# Tuning an antibody Fv against a DUF2019 domain-containing protein

The target is a DUF2019 domain-containing protein from Negativicutes: MRALEQILEEFVEACLKQEDSLKRGDSKTGNKQYRIINDIRRDLKANPKYGIEKLIPFLEHSSANVRLNTAFCLIPLLPEQARNVLAIVAAGRGAVAFNAKMTLSEWEKGNLKFD

The starting Fv, numbered sequentially along each chain: VH: EVQLVESGGGLVQPGGSLRLSCAASGFTFSIFKMNWVRQAPGKGLEWVGEILNNFFGGTTHYAESVKGRFTISRDDSKNSLYLQMNSLKTEDTAVYYCARLLDFPFDDDNEDYYKSPWGQGTTVTVSS VL: DIVMTQTPLSLSVTPGQPASISCKSSQSLLSELGSDELNWVLQKPGQSPQRLIYEASNRDSGVPDRFSGSGSGTDFTLKISRVEAEDVGVYYCMQSRKSYTFGQGTKLEIK

Folding the sequences together gives this model.
């Protein structure tokens, strides 16, 4: 049985690898990290009491891409907090800020999936 | 200089297939979502679909008129966007444009991120 | 689906005179970030389309200041303060709030 600490470490690692893949233009690696992040989100969501809530401390993580992916995952539970974090990341620079802006746009379009 | 160049248009019979390509240059292709837009002869512009960047897993969305028949893909290593068109109908006759329709300001040093470039288009004719 | 309705569908304008094009959406285009996701696109004869205005009122780089966009929510207007011969073509509004939808187009002609 995979420990929660290990799941959280895998989440952060996937977010960091995803950011690196964007810098390199490596869509295969990036798409893999997207799937890993979503699998972890679904695994935590399957524990309805406090599964996805275990990501909340990462809203203040030092990495902007970790904060971005954390906010994305928490949209169904904490939409106002998620929106605020996304807006702050979007105000920054570079590809992560651009992706935060795109996340807000896709959210407004109803294109985000949380199943 | 930001450029989008479409290719692969031609004459095809109803029920046939065709694959369009779009070569991008002058910007960081991999971070942008990309779009296909078409224009039937003498008609207005119609959005066909989009493909998101790899942060979103390359997710695609389509206009209802093409859903299930058209497939958008991208190859970021080649800065290329593709449109696979299957089960073509005469109503699909159009000039097809690739375009970057939506840009967000995020980098003060690169004005090109504030532009919305369109290609010159490639013509698809579906006729018996 | 968001329906975009342009009026008029055709304009004939004497050079130096103003022109005004209305665009109405079936739903509000105001985003959660406080900007209206309405764009104006011009297609000149024999050319590919080009964006003129984004977020209702912001001109793209290189667009003359005689072009101005205004409006919010569901009602938007493109104005040309003094029409020139190079302004001929078809003007489309395009919403980017939910997918993308173009208006029917407004053909601008001189005379």

All structures and binding outcomes here are computed predictions, not measurements.

## The light chain and the edges of the site

The first design combines light E32->I and light R97->K, which likely make the Fv a much tighter binder. Light E32, in CDR-L1, sits close to target E108, acid against acid. Isoleucine removes that charge, keeps the backbone hydrogen bond to E108 and adds a hydrophobic contact with target L104. In CDR-L3, lysine preserves the arginine's salt bridge to E108. Relief of repulsion is a plausible reason for the gain, though neither substitution is tested alone. Both carry forward into the incumbent, the best design so far.

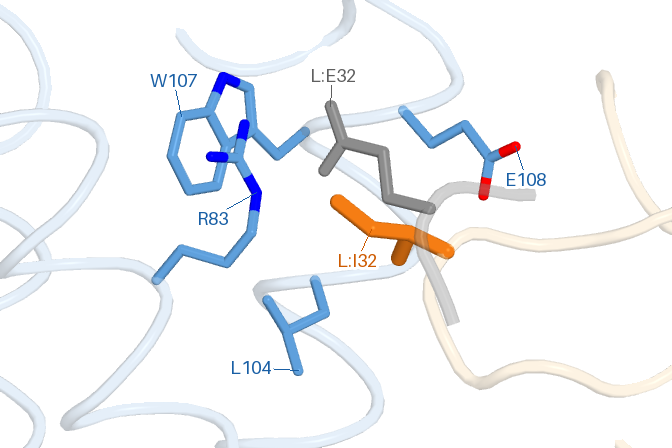
Light E32->I beside target R83, L104 and E108, with the old side chain gray, the new one orange and target residues blue. Only one of the repeated predictions is pictured each time, with dashes for its possible hydrogen bonds; a bond that most other predictions lack is treated as absent in the text.

With heavy T59->E and light S99->K, predicted binding is greatly diminished. Heavy position 59 goes from grazing target Y34 to grazing N111 and K113, while light position 99 stays at the fringe of target K109. Elsewhere, heavy F55 loses its backbone hydrogen bond to target Q18, and heavy N54 leaves target S27, so the damage may be indirect.

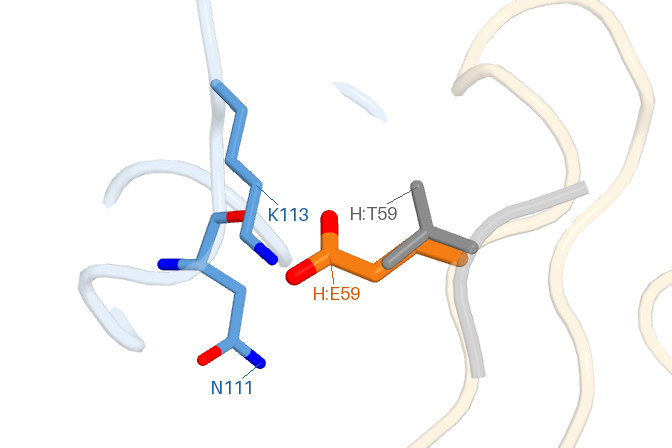
Heavy T59->E near target N111 and K113, with the old binder laid onto the new pose.

The design with heavy N54->L and light S99->P is expected to be a far weaker binder than the incumbent. Leucine rests against target L22, S27 and G30 just as asparagine does, and proline gives up only a marginal contact with target K109. Those local changes explain little, but two backbone-mediated hydrogen bonds also disappear: heavy S30 to target L22, and heavy P105 to target K101.

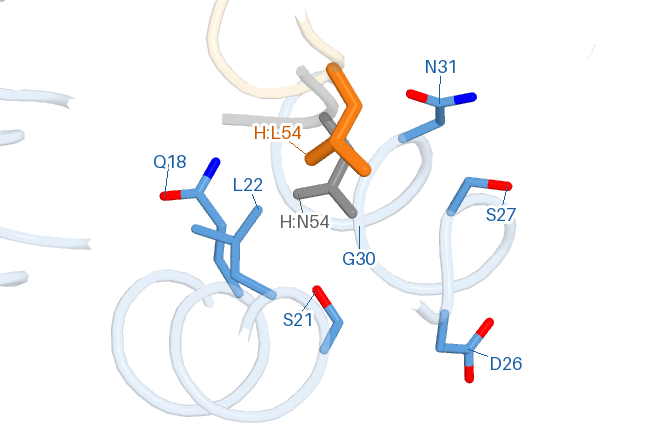
Heavy N54->L among target L22, S27, G30 and N31.

## The heavy chain's aromatic contacts

After heavy F55->N and light K98->E, modelled affinity is much lower. Heavy F55, in CDR-H2, nestles among target Q18, L68, N69 and N99. The smaller, polar asparagine meets target Y34 and F72 instead, the pose shifts, and heavy N53 loses its hydrogen bond to target N99. Light position 98 loses only a glancing contact with target K109. The missing ring is the likelier cause, but the pair cannot be separated.

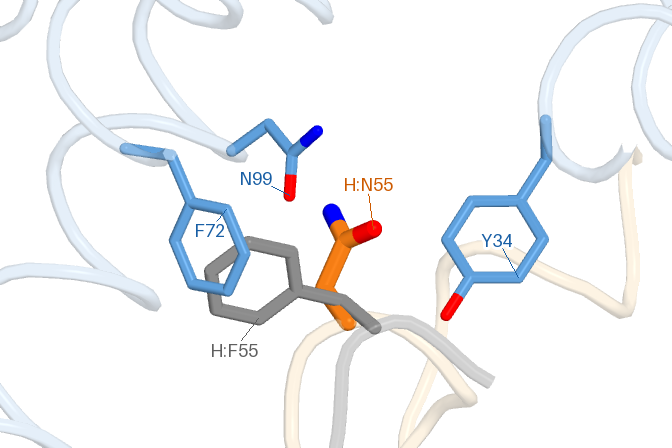
Heavy F55->N with target Y34, F72 and N99, the old binder overlaid on the new pose.

The Fv bearing heavy F106->Q is predicted to engage the target far less tightly than the incumbent does. This CDR-H3 phenylalanine lies against target G94 and F98, whereas glutamine finds no lasting partner. The salt bridge from heavy D109 to target R93 goes too. A glycine next to an aromatic ring offers a largely nonpolar surface, which presumably suits another ring better than a flexible amide.

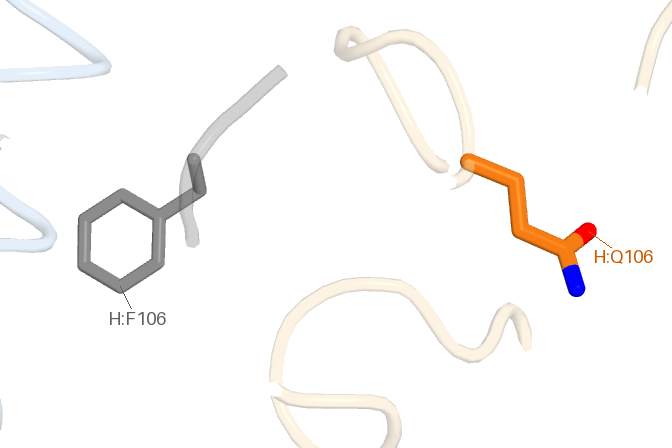
Heavy F106->Q, with the old binder overlaid on the new pose and no target residue near enough to draw.

## Around target E108, F98 and Y34

Relative to the incumbent, light L33->Q with light K97->E makes the computed interaction weaker. Light position 33 remains only loosely associated with target L104. At light position 97, the salt bridge to target E108 becomes a close pairing of two acids, and that repulsion could well account for the loss, although the glutamine may contribute.

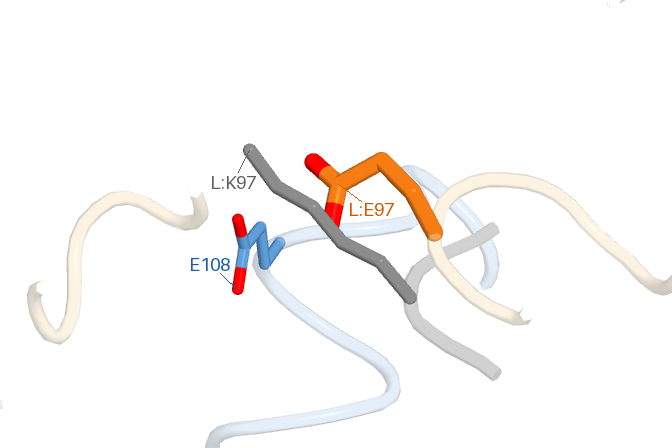
Light K97->E facing target E108.

Heavy F32->Y and heavy L102->W likely make the Fv a looser binder. Tryptophan settles against target F98, which the leucine only skims, but tyrosine loses the contact that heavy F32 makes with the same ring. One reading is that the two larger side chains cannot both fit around it.

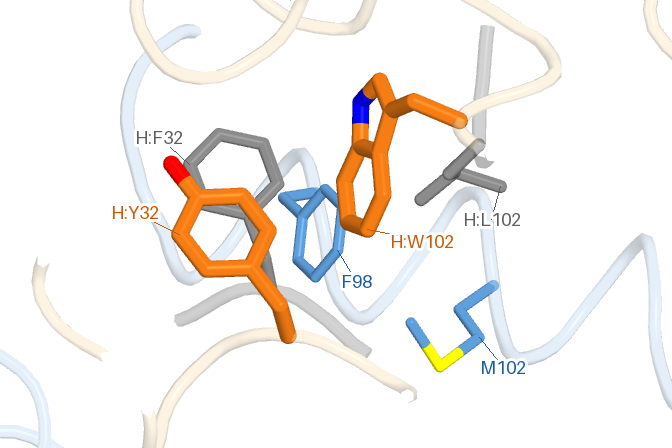
Heavy L102->W and heavy F32->Y near target F98 and M102.

In the presence of heavy N54->I and heavy G57->F, binding appears sharply diminished in the model. Isoleucine lets go of target L22, S27 and G30 and merely brushes Y34. The new phenylalanine makes no stable contact, where glycine lies just within reach of target N31 and Y34. Heavy F55 also loses part of its hold, suggesting that the added bulk distorts CDR-H2.

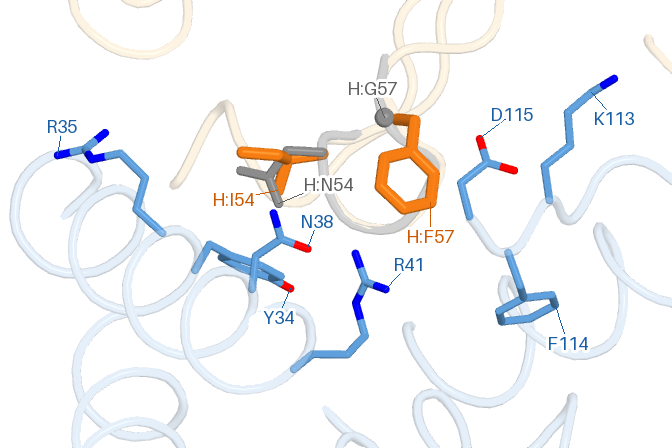
Heavy N54->I and heavy G57->F with target Y34, R35 and N38, the old binder overlaid on the new pose.

As a variant of the incumbent, light S31->R is a weaker predicted binder. Serine hardly reaches target E108, while arginine lies against it and forms a salt bridge. The only contact lost is between heavy D76 and target G25, so the contacts do not really explain the result. An extra salt bridge need not be a net gain.

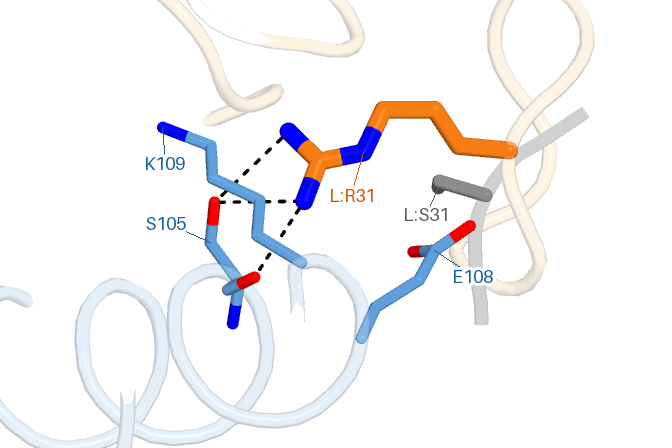
Light S31->R beside target S105, E108 and K109.

## CDR-H2 near target N31, and CDR-L1

After heavy G58->Y, predicted affinity is higher. Glycine scarcely meets target N31, but tyrosine leans on it and forms a hydrogen bond. Heavy N54 also bonds to N31 now, giving up target S27 and G30, and heavy S30 loses its bond to target L22. An amide can both donate and accept hydrogen bonds, so giving N31 two partners plausibly outweighs those losses. This design becomes the incumbent.

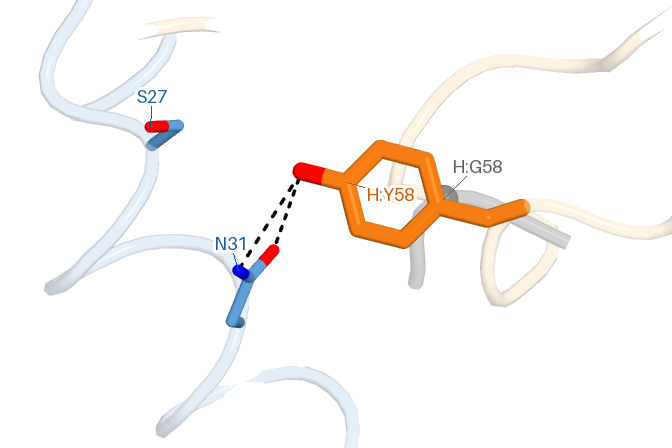
Heavy G58->Y beside target S27 and N31.

On this new background, the Fv bearing heavy N54->L alone is expected to hold the target much less tightly. Leucine touches target G30 and N31, but its side chain cannot hydrogen bond, and heavy Y58 loses its grip on N31 as well. A new salt bridge from heavy D107 to target R93 does not compensate.

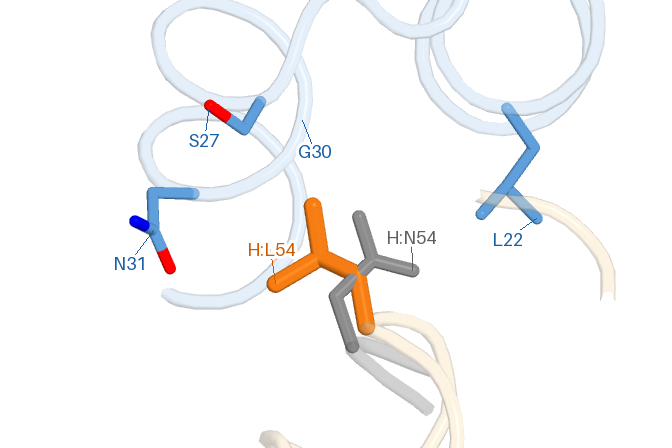
Heavy N54->L with target L22, S27, G30 and N31.

Heavy F55->Y makes the modelled interaction far weaker than the incumbent's. The ring still meets target Q18, L68 and N99 but no longer N69, and heavy F104 comes away from target M102. Only a hydroxyl is added, which suggests a snug site with little tolerance for a change in size or polarity.

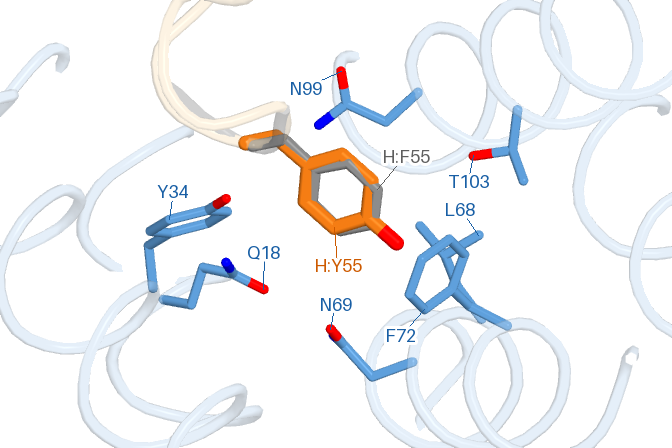
Heavy F55->Y among target Q18, L68, N69 and N99.

Heavy G57->R likely gives a much looser binder. Arginine makes fuller contact with target Y34 than glycine does, while light I32 loses target L104. The contacts hardly account for so large a drop. Since the design with phenylalanine here also fares badly, the loop may need glycine's small size or backbone freedom.

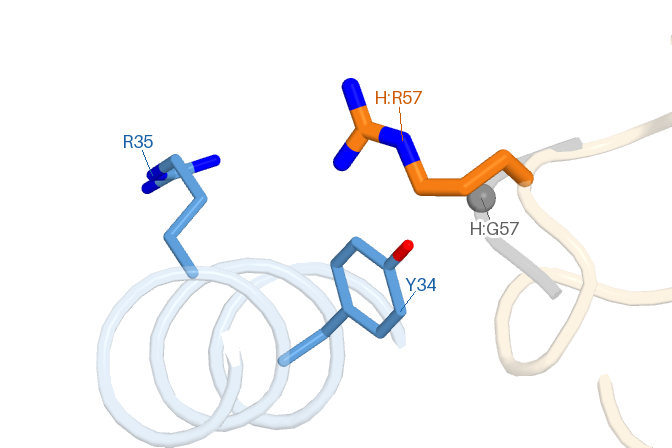
Heavy G57->R next to target Y34 and R35.

With heavy N54->S, computed binding is greatly diminished. Serine is polar but shorter, and it trades the hydrogen bond to target N31 for faint contacts with L22, G30, N31 and Y34. The bonds from heavy Y58 to target N31 and heavy P105 to target K101 also vanish. As with leucine, removing the asparagine seems to unsettle the nearby tyrosine.

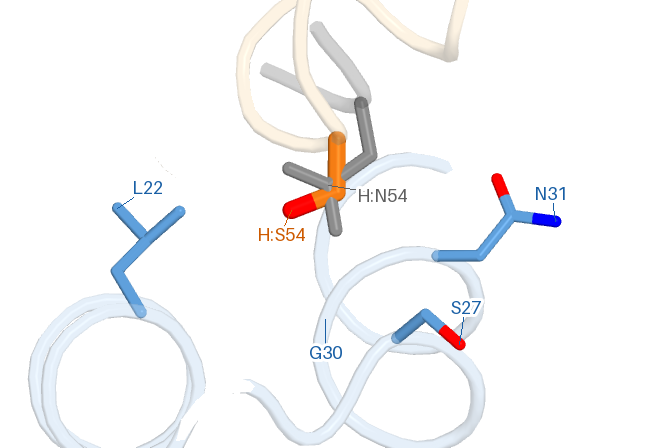
Heavy N54->S near target L22, S27, G30 and N31.

The design pairing heavy N54->S with light I32->L is predicted to be a weaker binder than the incumbent. Serine rests on target G30, and both hydrogen bonds to target N31 are again absent. Leucine keeps the backbone bond to target E108 but lacks isoleucine's contacts with R83 and L104. The drop is smaller than with serine alone, so leucine may offset some of it, though the contacts do not show how.

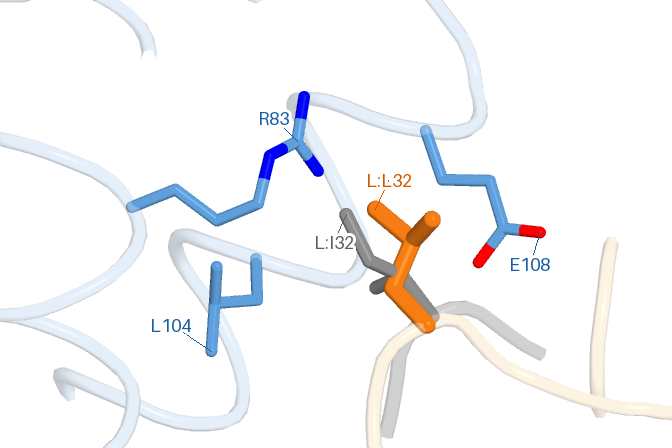
Light I32->L beside target R83, L104 and E108.

## The whole interface

The best design carries light E32->I, light R97->K and heavy G58->Y. It has a confidently modelled interface and is predicted to bind far better than the starting Fv.

Its sequence: VH: EVQLVESGGGLVQPGGSLRLSCAASGFTFSIFKMNWVRQAPGKGLEWVGEILNNFFGYTTHYAESVKGRFTISRDDSKNSLYLQMNSLKTEDTAVYYCARLLDFPFDDDNEDYYKSPWGQGTTVTVSS VL: DIVMTQTPLSLSVTPGQPASISCKSSQSLLSILGSDELNWVLQKPGQSPQRLIYEASNRDSGVPDRFSGSGSGTDFTLKISRVEAEDVGVYYCMQSKKSYTFGQGTKLEIK

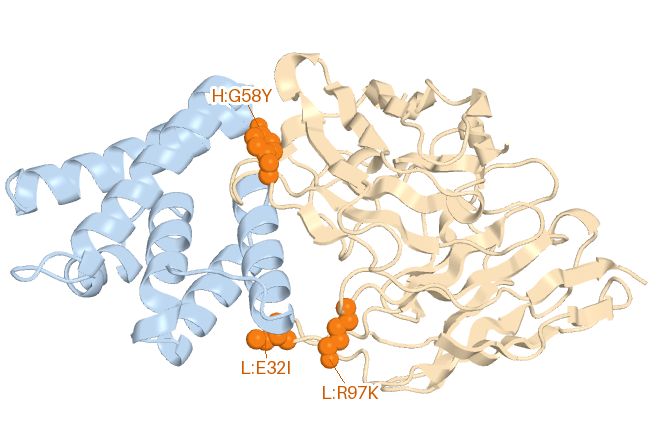
The final complex, with the target pale blue, the binder pale orange and side chains that differ from the start as orange spheres.

The predictions favor an aromatic core supplied by the heavy chain: F55 against target Q18, L68, N69 and N99, and heavy F106 against target G94 and F98. Heavy F56 and F104, both untested, cover target M102. Beside that core, target N31 is best served by hydrogen bonds from heavy N54 and Y58, with glycine kept at heavy position 57. Around target L104 and E108, the favored combination is an aliphatic side chain at light position 32 and lysine at light position 97.

The same predictions argue against acids near target E108, more polar replacements for heavy F55 or F106, bulk at heavy position 57, crowding around target F98, and leucine, isoleucine or serine in place of heavy N54. They also caution against adding contacts for their own sake: arginine at light position 31 or heavy position 57 touches more of the target, yet lowers predicted binding.